Mutating a minibinder against EspC

The target is the excreted virulence factor EspC (type VII ESX diderm) from Streptomyces, or possibly one domain of it.

Target sequence: MTDPSTYPVRLAEDIASLIETLHEHLCQATRAEAGEILGTVLDPEDGVLSRLTDLLGTGSRFAQNQAHNGMLPPEVCLAMGRTVNELNSVGEDLAEPVDSFKKVAAQPSATHAFPPKPAASAMVVRRSR

Starting binder: DRKAVLRAAVDELAQQDVTDAQRENLEQLVDILERYSEDDTRLYDSIESDLQRILERVRRRAR

The predicted pose of the binder on its target:
């Protein structure tokens, strides 16, 4: 590490690339794999969303300091603070969905995780034997 | 006196059971309110909107 201003920027670029790679895996994932990926990404303790929210919290404090010193527009500070607060609220709201994704990941392939839709047309006479 | 009204609303909300993220957001609002004139109506509209969002979330938690 001989150029610290270069390494943190490369780190951010690598994180973005890893997220894109994970997105490609999710696009081709089975139901169980998708449940595992989403349960991991959204895990409130160790997930990607939680850690990104922490990173942005530090960024928001930086933006506040710069706006206080007149080095950054106050609108940027407001946007950062609102974003962190909203991401924390989203994380709280996702607790139940995260549990559902983890159940899907653990589900045997022959079992339904959620009730199937009632067969309203079951009143129609069966056509085949 | 828009600044005084919004500052009082922030102070009242900060006394409630708010999360750490909400408290940090409220502190940012106070700092901006103290440094900028209410003549910046767009900025003050944004402050008020952000305050409303926090208030609605706190009320939902309190039932």
């Amino acid at each position: 590490m001989t150029d610290p201003s270069t390494y943190p920027v490369r780190l951010a670029e690598d994180i973005a690339s890893l997220i894109e790679t994970l997105h490609e895996h999710l696009c081709q994932a089975t139901r169980a794999e998708a449940g595992e990926i989403l349960g991991t990404v959204l895990d409130p303790e160790d997930g990607v969303l939680s850690r990104l929210t922490d990173l942005l919290g530090t960024g928001s404090r930086f933006a506040q300091n710069q706006a206080h010193n007149g080095m950054l527009p106050p609108e940027v500070c407001l946007a950062m603070g609102r974003t962190v607060n909203e991401l924390n609220s989203v994380g709280e709201d996702l607790a139940e969905p995260v549990d559902s994704f983890k159940k899907v990941a653990a589900q045997p392939s022959a079992t339904h995780a959620f009730p199937p839709k009632p067969a309203a047309s079951a009143m129609v006479v069966r056509r085949s034997r | 006196d828009r600044k005084a009204v919004l500052r009082a609303a922030v102070d009242e909300l900060a006394q409630q059971d708010v999360t750490d993220a909400q408290r940090e957001n409220l502190e940012q609002l106070v700092d901006i309110l103290e440094r900028y004139s209410e003549d910046d109506t767009r900025l003050y509209d944004s402050i008020e909107s952000d305050l409303q969002r926090i208030l609605e979330r706190v009320r939902r938690r309190a039932r």

Every structure and binding effect described here was predicted by computation, and none was measured.

The first design made the mutation L43K in the binder's third helix, where leucine rested against the target's P74 and E75. The modelled interaction got weaker, and the starting binder remained the baseline. The variant could not be placed reliably on the target, perhaps because a charged lysine is a poor substitute for nonpolar packing against proline.

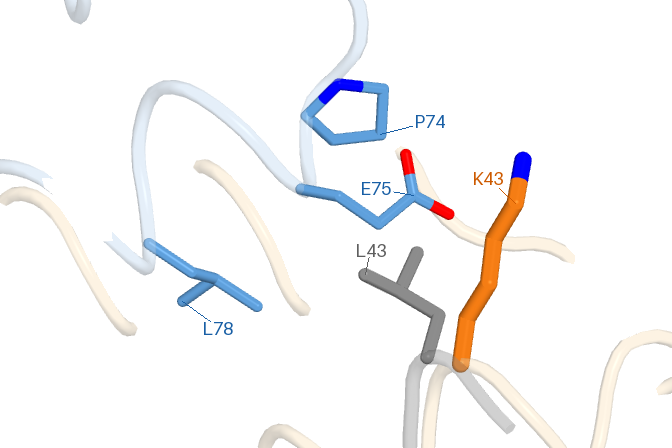
L43K laid onto the earlier pose near target P74, E75 and L78, with the old side chain gray, the new one orange and target residues blue. Dashes in these pictures mark polar contacts in a single prediction; some don't hold up in repeat predictions, and the text doesn't count them.

The second design combined N25Y, L29Y, R35H and R57S. Binder N25 lay against target G81 and N85, L29 grazed L78, R35 hydrogen-bonded to H68's backbone, and R57 contacted S89 and formed salt bridges with E92 and D93. The calculation disfavored the set. No dependable pose emerged, so added bulk and lost charge pairing are both only possible causes.

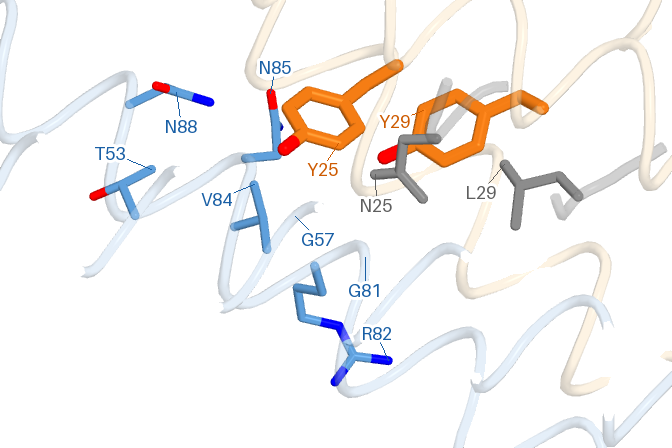
N25Y and L29Y near target G81, R82, V84, N85 and N88.

R35Q alone replaced the arginine lying against target H68. Predicted binding was essentially unchanged, and the mutation was not kept. Glutamine hydrogen-bonded to H68 and the backbone of target A67, suggesting that a neutral polar group can serve here.

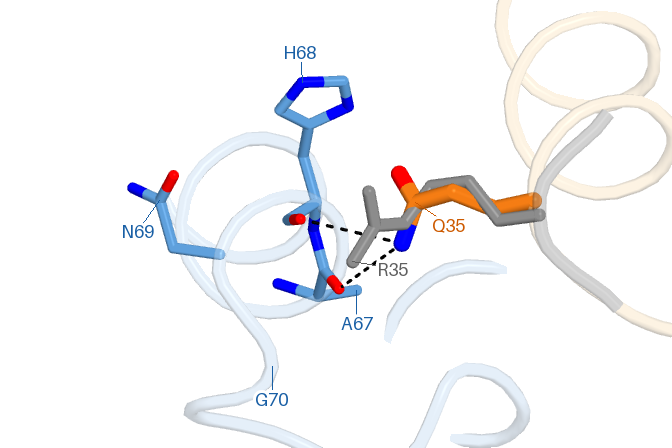
R35Q with target A67, H68, N69 and G70.

L29I changed a residue in the binder's second helix that only brushed target L78. It was computed to be favorable and became the baseline. Isoleucine touched L78 just as lightly, and binder R57 lost its links to target E92 and the S89 backbone, so the contacts do not explain the gain.

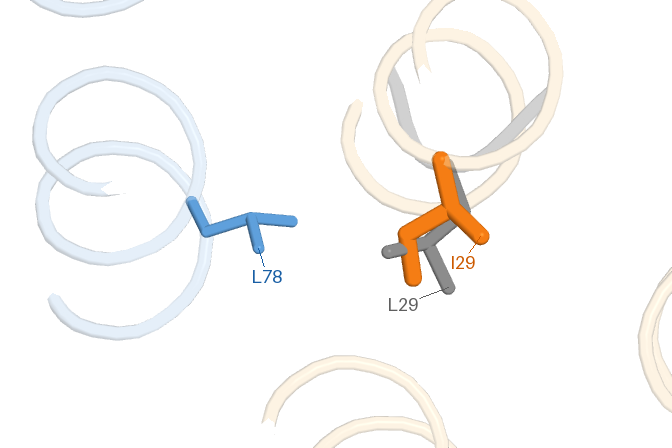
L29I beside target L78.

E24L replaced a second-helix glutamate that formed a salt bridge with target R61. The modelled interaction got stronger, and the mutation was carried forward. Leucine packed against R61, while binder R57 regained target E92 and binder R60 lost target D93. Arginine has a long hydrocarbon stem, and covering it may be worth more than a salt bridge that competes with water.

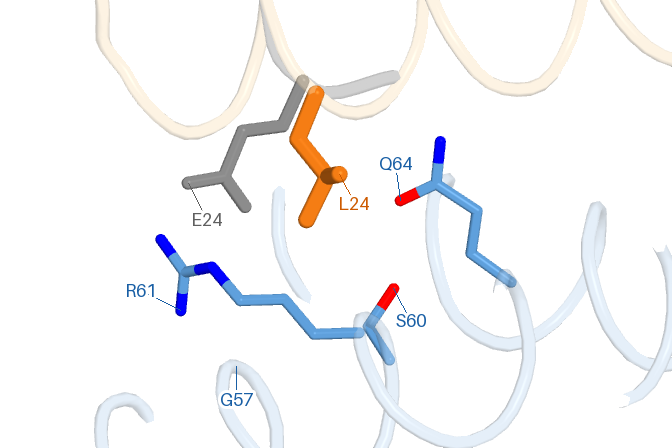
E24L with target G57, S60, R61 and Q64.

Next came Q28H, at a glutamine that hydrogen-bonded to target S60 and nestled against Q64 and C77. It was predicted to impair binding and was dropped. Histidine kept those contacts and added a hydrogen bond to Q64, but binder D31 stopped packing against target H68. The rigid ring may fit less comfortably, though the contacts give no clear answer.

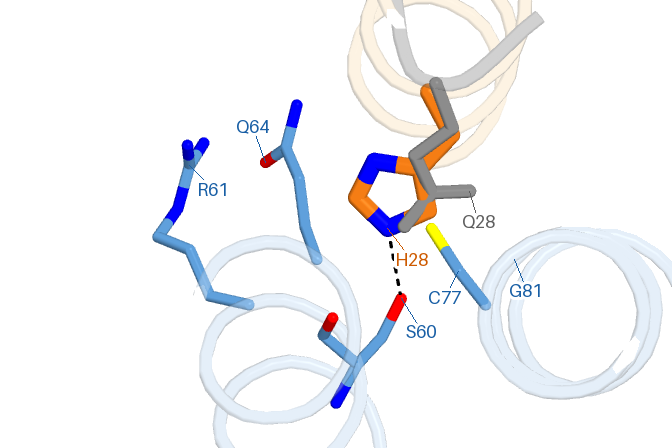
Q28H among target S60, R61, Q64, C77 and G81.

I32V shortened a second-helix side chain sitting on target P74 and L78. The calculation was about indifferent, so isoleucine stayed. Valine reached both residues, which suggests that the extra carbon contributed little.

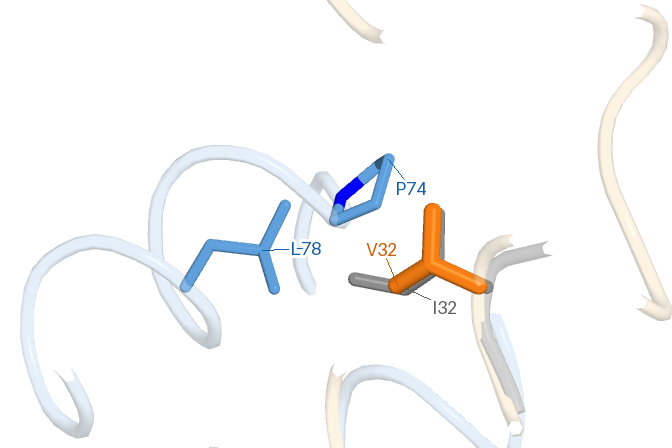
I32V with target P74 and L78.

In the loop between the binder's second and third helices, Y36K replaced a tyrosine that leaned on target P74. The change was computed to be unfavorable and was discarded. Lysine found no lasting partner, although binder S46 gained a hydrogen bond to target R82. Aromatic rings pack well against proline, and losing that pairing probably mattered.

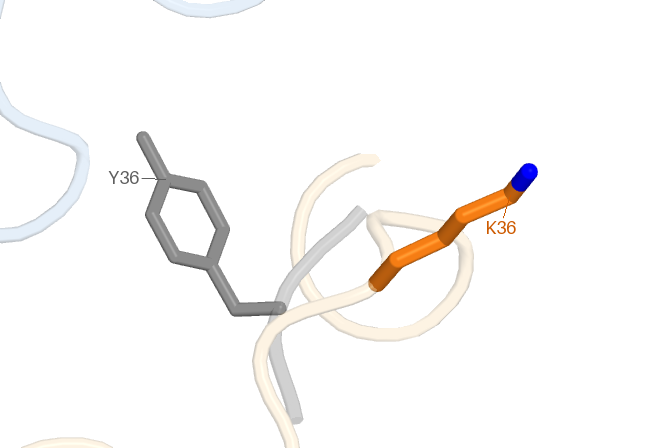
Y36K, with the old binder laid onto the new pose and no target residue near enough to draw.

Another design combined A21I, E27R, Q28E and R57V. Binder A21 touched target N88, E27 skimmed Q64, Q28 bonded to S60, and R57 engaged S89, E92 and D93. The modelled interaction got far weaker, leaving the baseline in place. I21 spread onto target V84 and N85, but E28 lost the bond to S60's backbone and V57 made no salt bridges. Those polar losses are plausible causes, though neither was isolated.

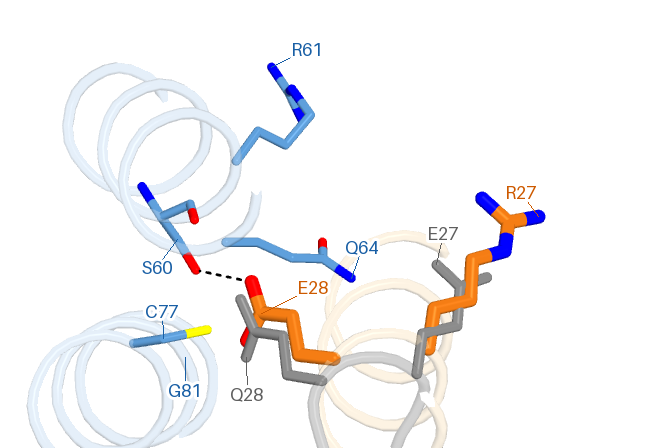
Q28E and E27R near target S60, R61, Q64, C77 and G81.

S46I altered a third-helix serine that hardly reached target L78 and R82. The calculation favored it, and it joined the baseline. Isoleucine packed against L78, as binder I47 eased away, and binder Q22 and N25 gained hydrogen bonds to target N85. A larger nonpolar side chain likely covers the target's leucine better.

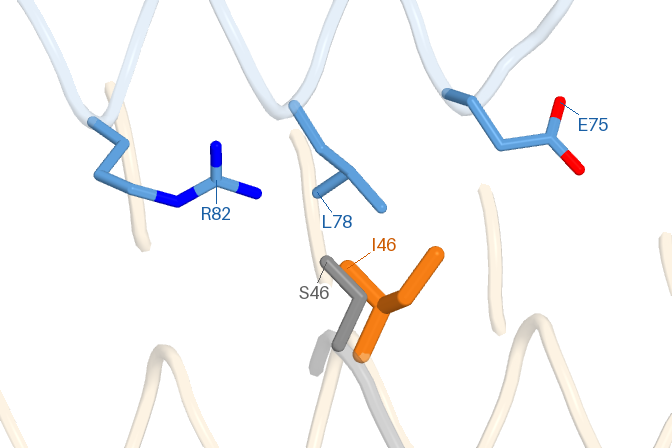
S46I with target E75, L78 and R82.

L43K, I47L, R57N and R61K then changed the third helix together. Binder L43 sat on target P74 and E75, I47 grazed L78, R57 paired with E92 and D93, and the binder's own R61 paired with E92. The set was predicted to impair binding severely and was rejected. There was no trustworthy pose to inspect. L43K had been unfavorable alone, and losing R57's charge may have compounded it.

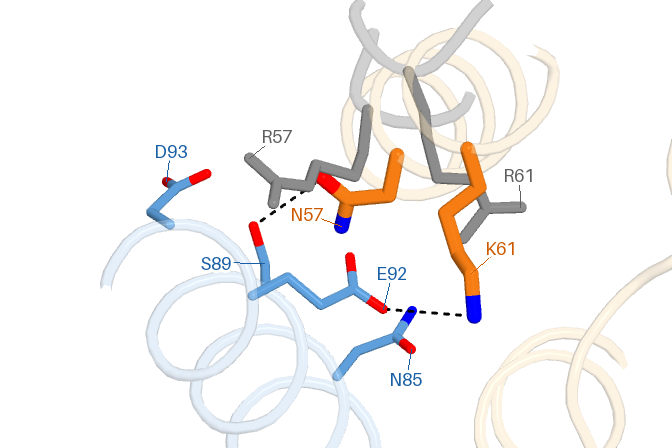
Binder R57N and R61K near target N85, S89, E92 and D93.

D31E lengthened a second-helix aspartate that hydrogen-bonded to target H68. Computed binding stayed about level, and aspartate was retained. Glutamate bonded to target Q64 instead, while the binder lost its hydrogen bonds to N85 and gained packing on N88 and L78. These exchanges may have roughly cancelled.

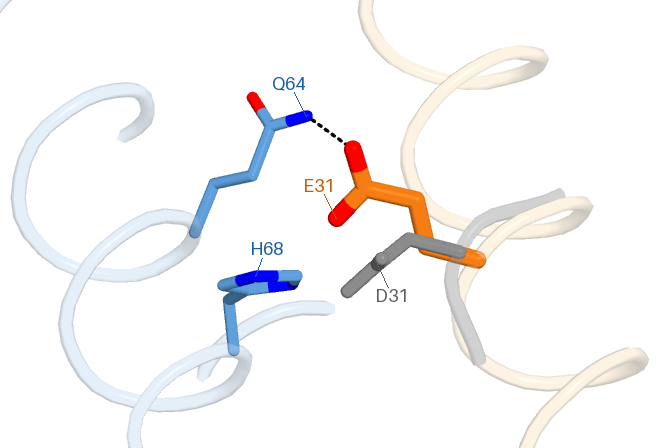
D31E with target Q64 and H68.

L43M put methionine in place of the leucine on target P74 and E75. It was strongly disfavored by the calculation and was not adopted. Methionine touched the same residues. The hydrogen bonds to target N85 disappeared, but D31E had lost those without penalty, so the contacts leave the drop unexplained. Together with L43K, this hints that leucine's branched shape matters as well as its nonpolar character.

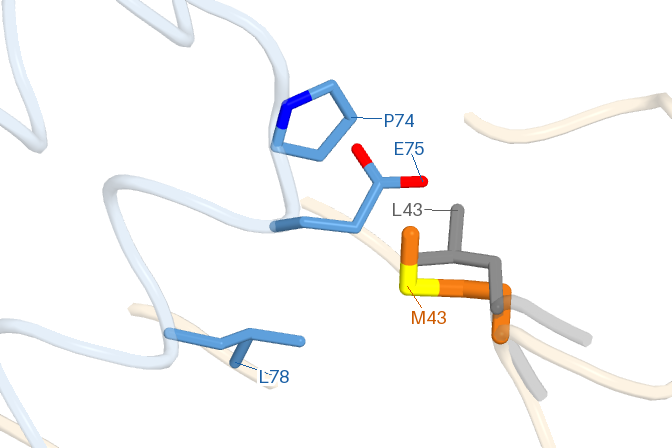
L43M beside target P74, E75 and L78.

E27L, I29V, D31N and I32V came as a group in the second helix. Binder E27 brushed target R61 and Q64, I29 brushed L78, D31 bonded to H68, and I32 covered P74 and L78. The modelled interaction became much weaker, and the baseline held. N31 let go of H68, and binder Q28 lost its bond to the backbone of target S60. Since I32V alone was neutral, the cause probably lay in the other mutations or the combination.

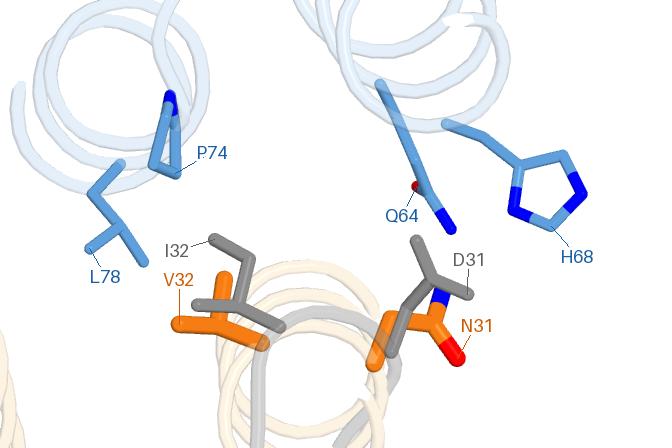
I32V and D31N with target Q64, H68, P74 and L78.

D50Y replaced the third-helix aspartate that formed a salt bridge with target R82. It was computed to be highly unfavorable and was set aside. Tyrosine packed against target L78 and R82, but the salt bridge was gone, as were the binder's hydrogen bonds to N85. Extra packing apparently could not replace a negative charge beside this arginine.

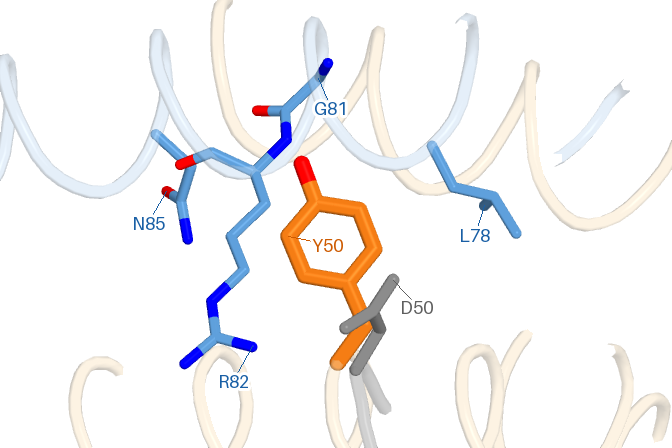
D50Y among target L78, G81, R82 and N85.

Q22E, E27S, R53W and R63Q were tried together. The backbone of binder Q22 bonded to target N85, E27 skimmed R61 and Q64, R53 skimmed R82 and E86, and R63 had no stable partner. The set was predicted to improve binding and became the baseline. W53 lay across target R82, N85, E86 and S89, and S27 hydrogen-bonded to Q64. E22 kept the backbone bond, and Q63 stayed free. Tryptophan's broad surface and the removal of a positive charge near R82 may have helped, but no single mutation can take the credit.

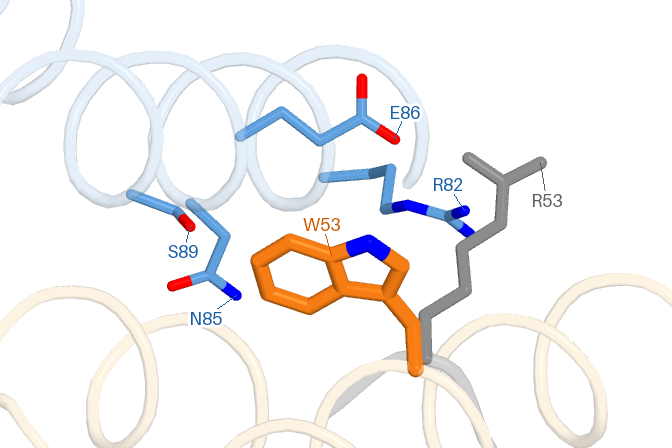
R53W with target R82, N85, E86 and S89.

That design was the best overall, carrying Q22E, E24L, E27S, L29I, S46I, R53W and R63Q. Its modelled interaction was far stronger than the starting binder's, and its interface was predicted with confidence.

Final binder: DRKAVLRAAVDELAQQDVTDAERLNLSQIVDILERYSEDDTRLYDIIESDLQWILERVRRRAQ

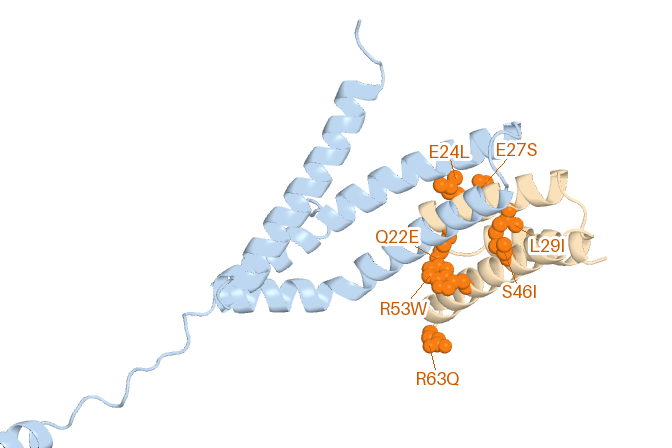
The whole final complex, with the target pale blue, the binder pale orange and side chains that differ from the start as orange spheres.

Against this target, the predictions favor nonpolar cover for P74 and L78, supplied by binder I32, Y36, L43, I46 and I47. Position 32 tolerated valine, but lysine at 36 and lysine or methionine at 43 were disfavored. Isoleucine was preferred to leucine at 29 for reasons that remain unclear. The target's arginines called for different partners: R61 was better served by leucine than glutamate at binder position 24, while R82 was far better served by aspartate than tyrosine at 50.

Around that core, the calculations favor glutamine over histidine at binder position 28, facing target S60, and accept hydrogen-bonding side chains near target Q64 and H68: aspartate or glutamate at 31, and arginine or glutamine at 35. Tryptophan at 53 and serine at 27 have support only as part of a group. The case for arginine at 57, facing target S89 and D93, is also indirect, but every design that replaced it was predicted to bind less well, so it is safer kept.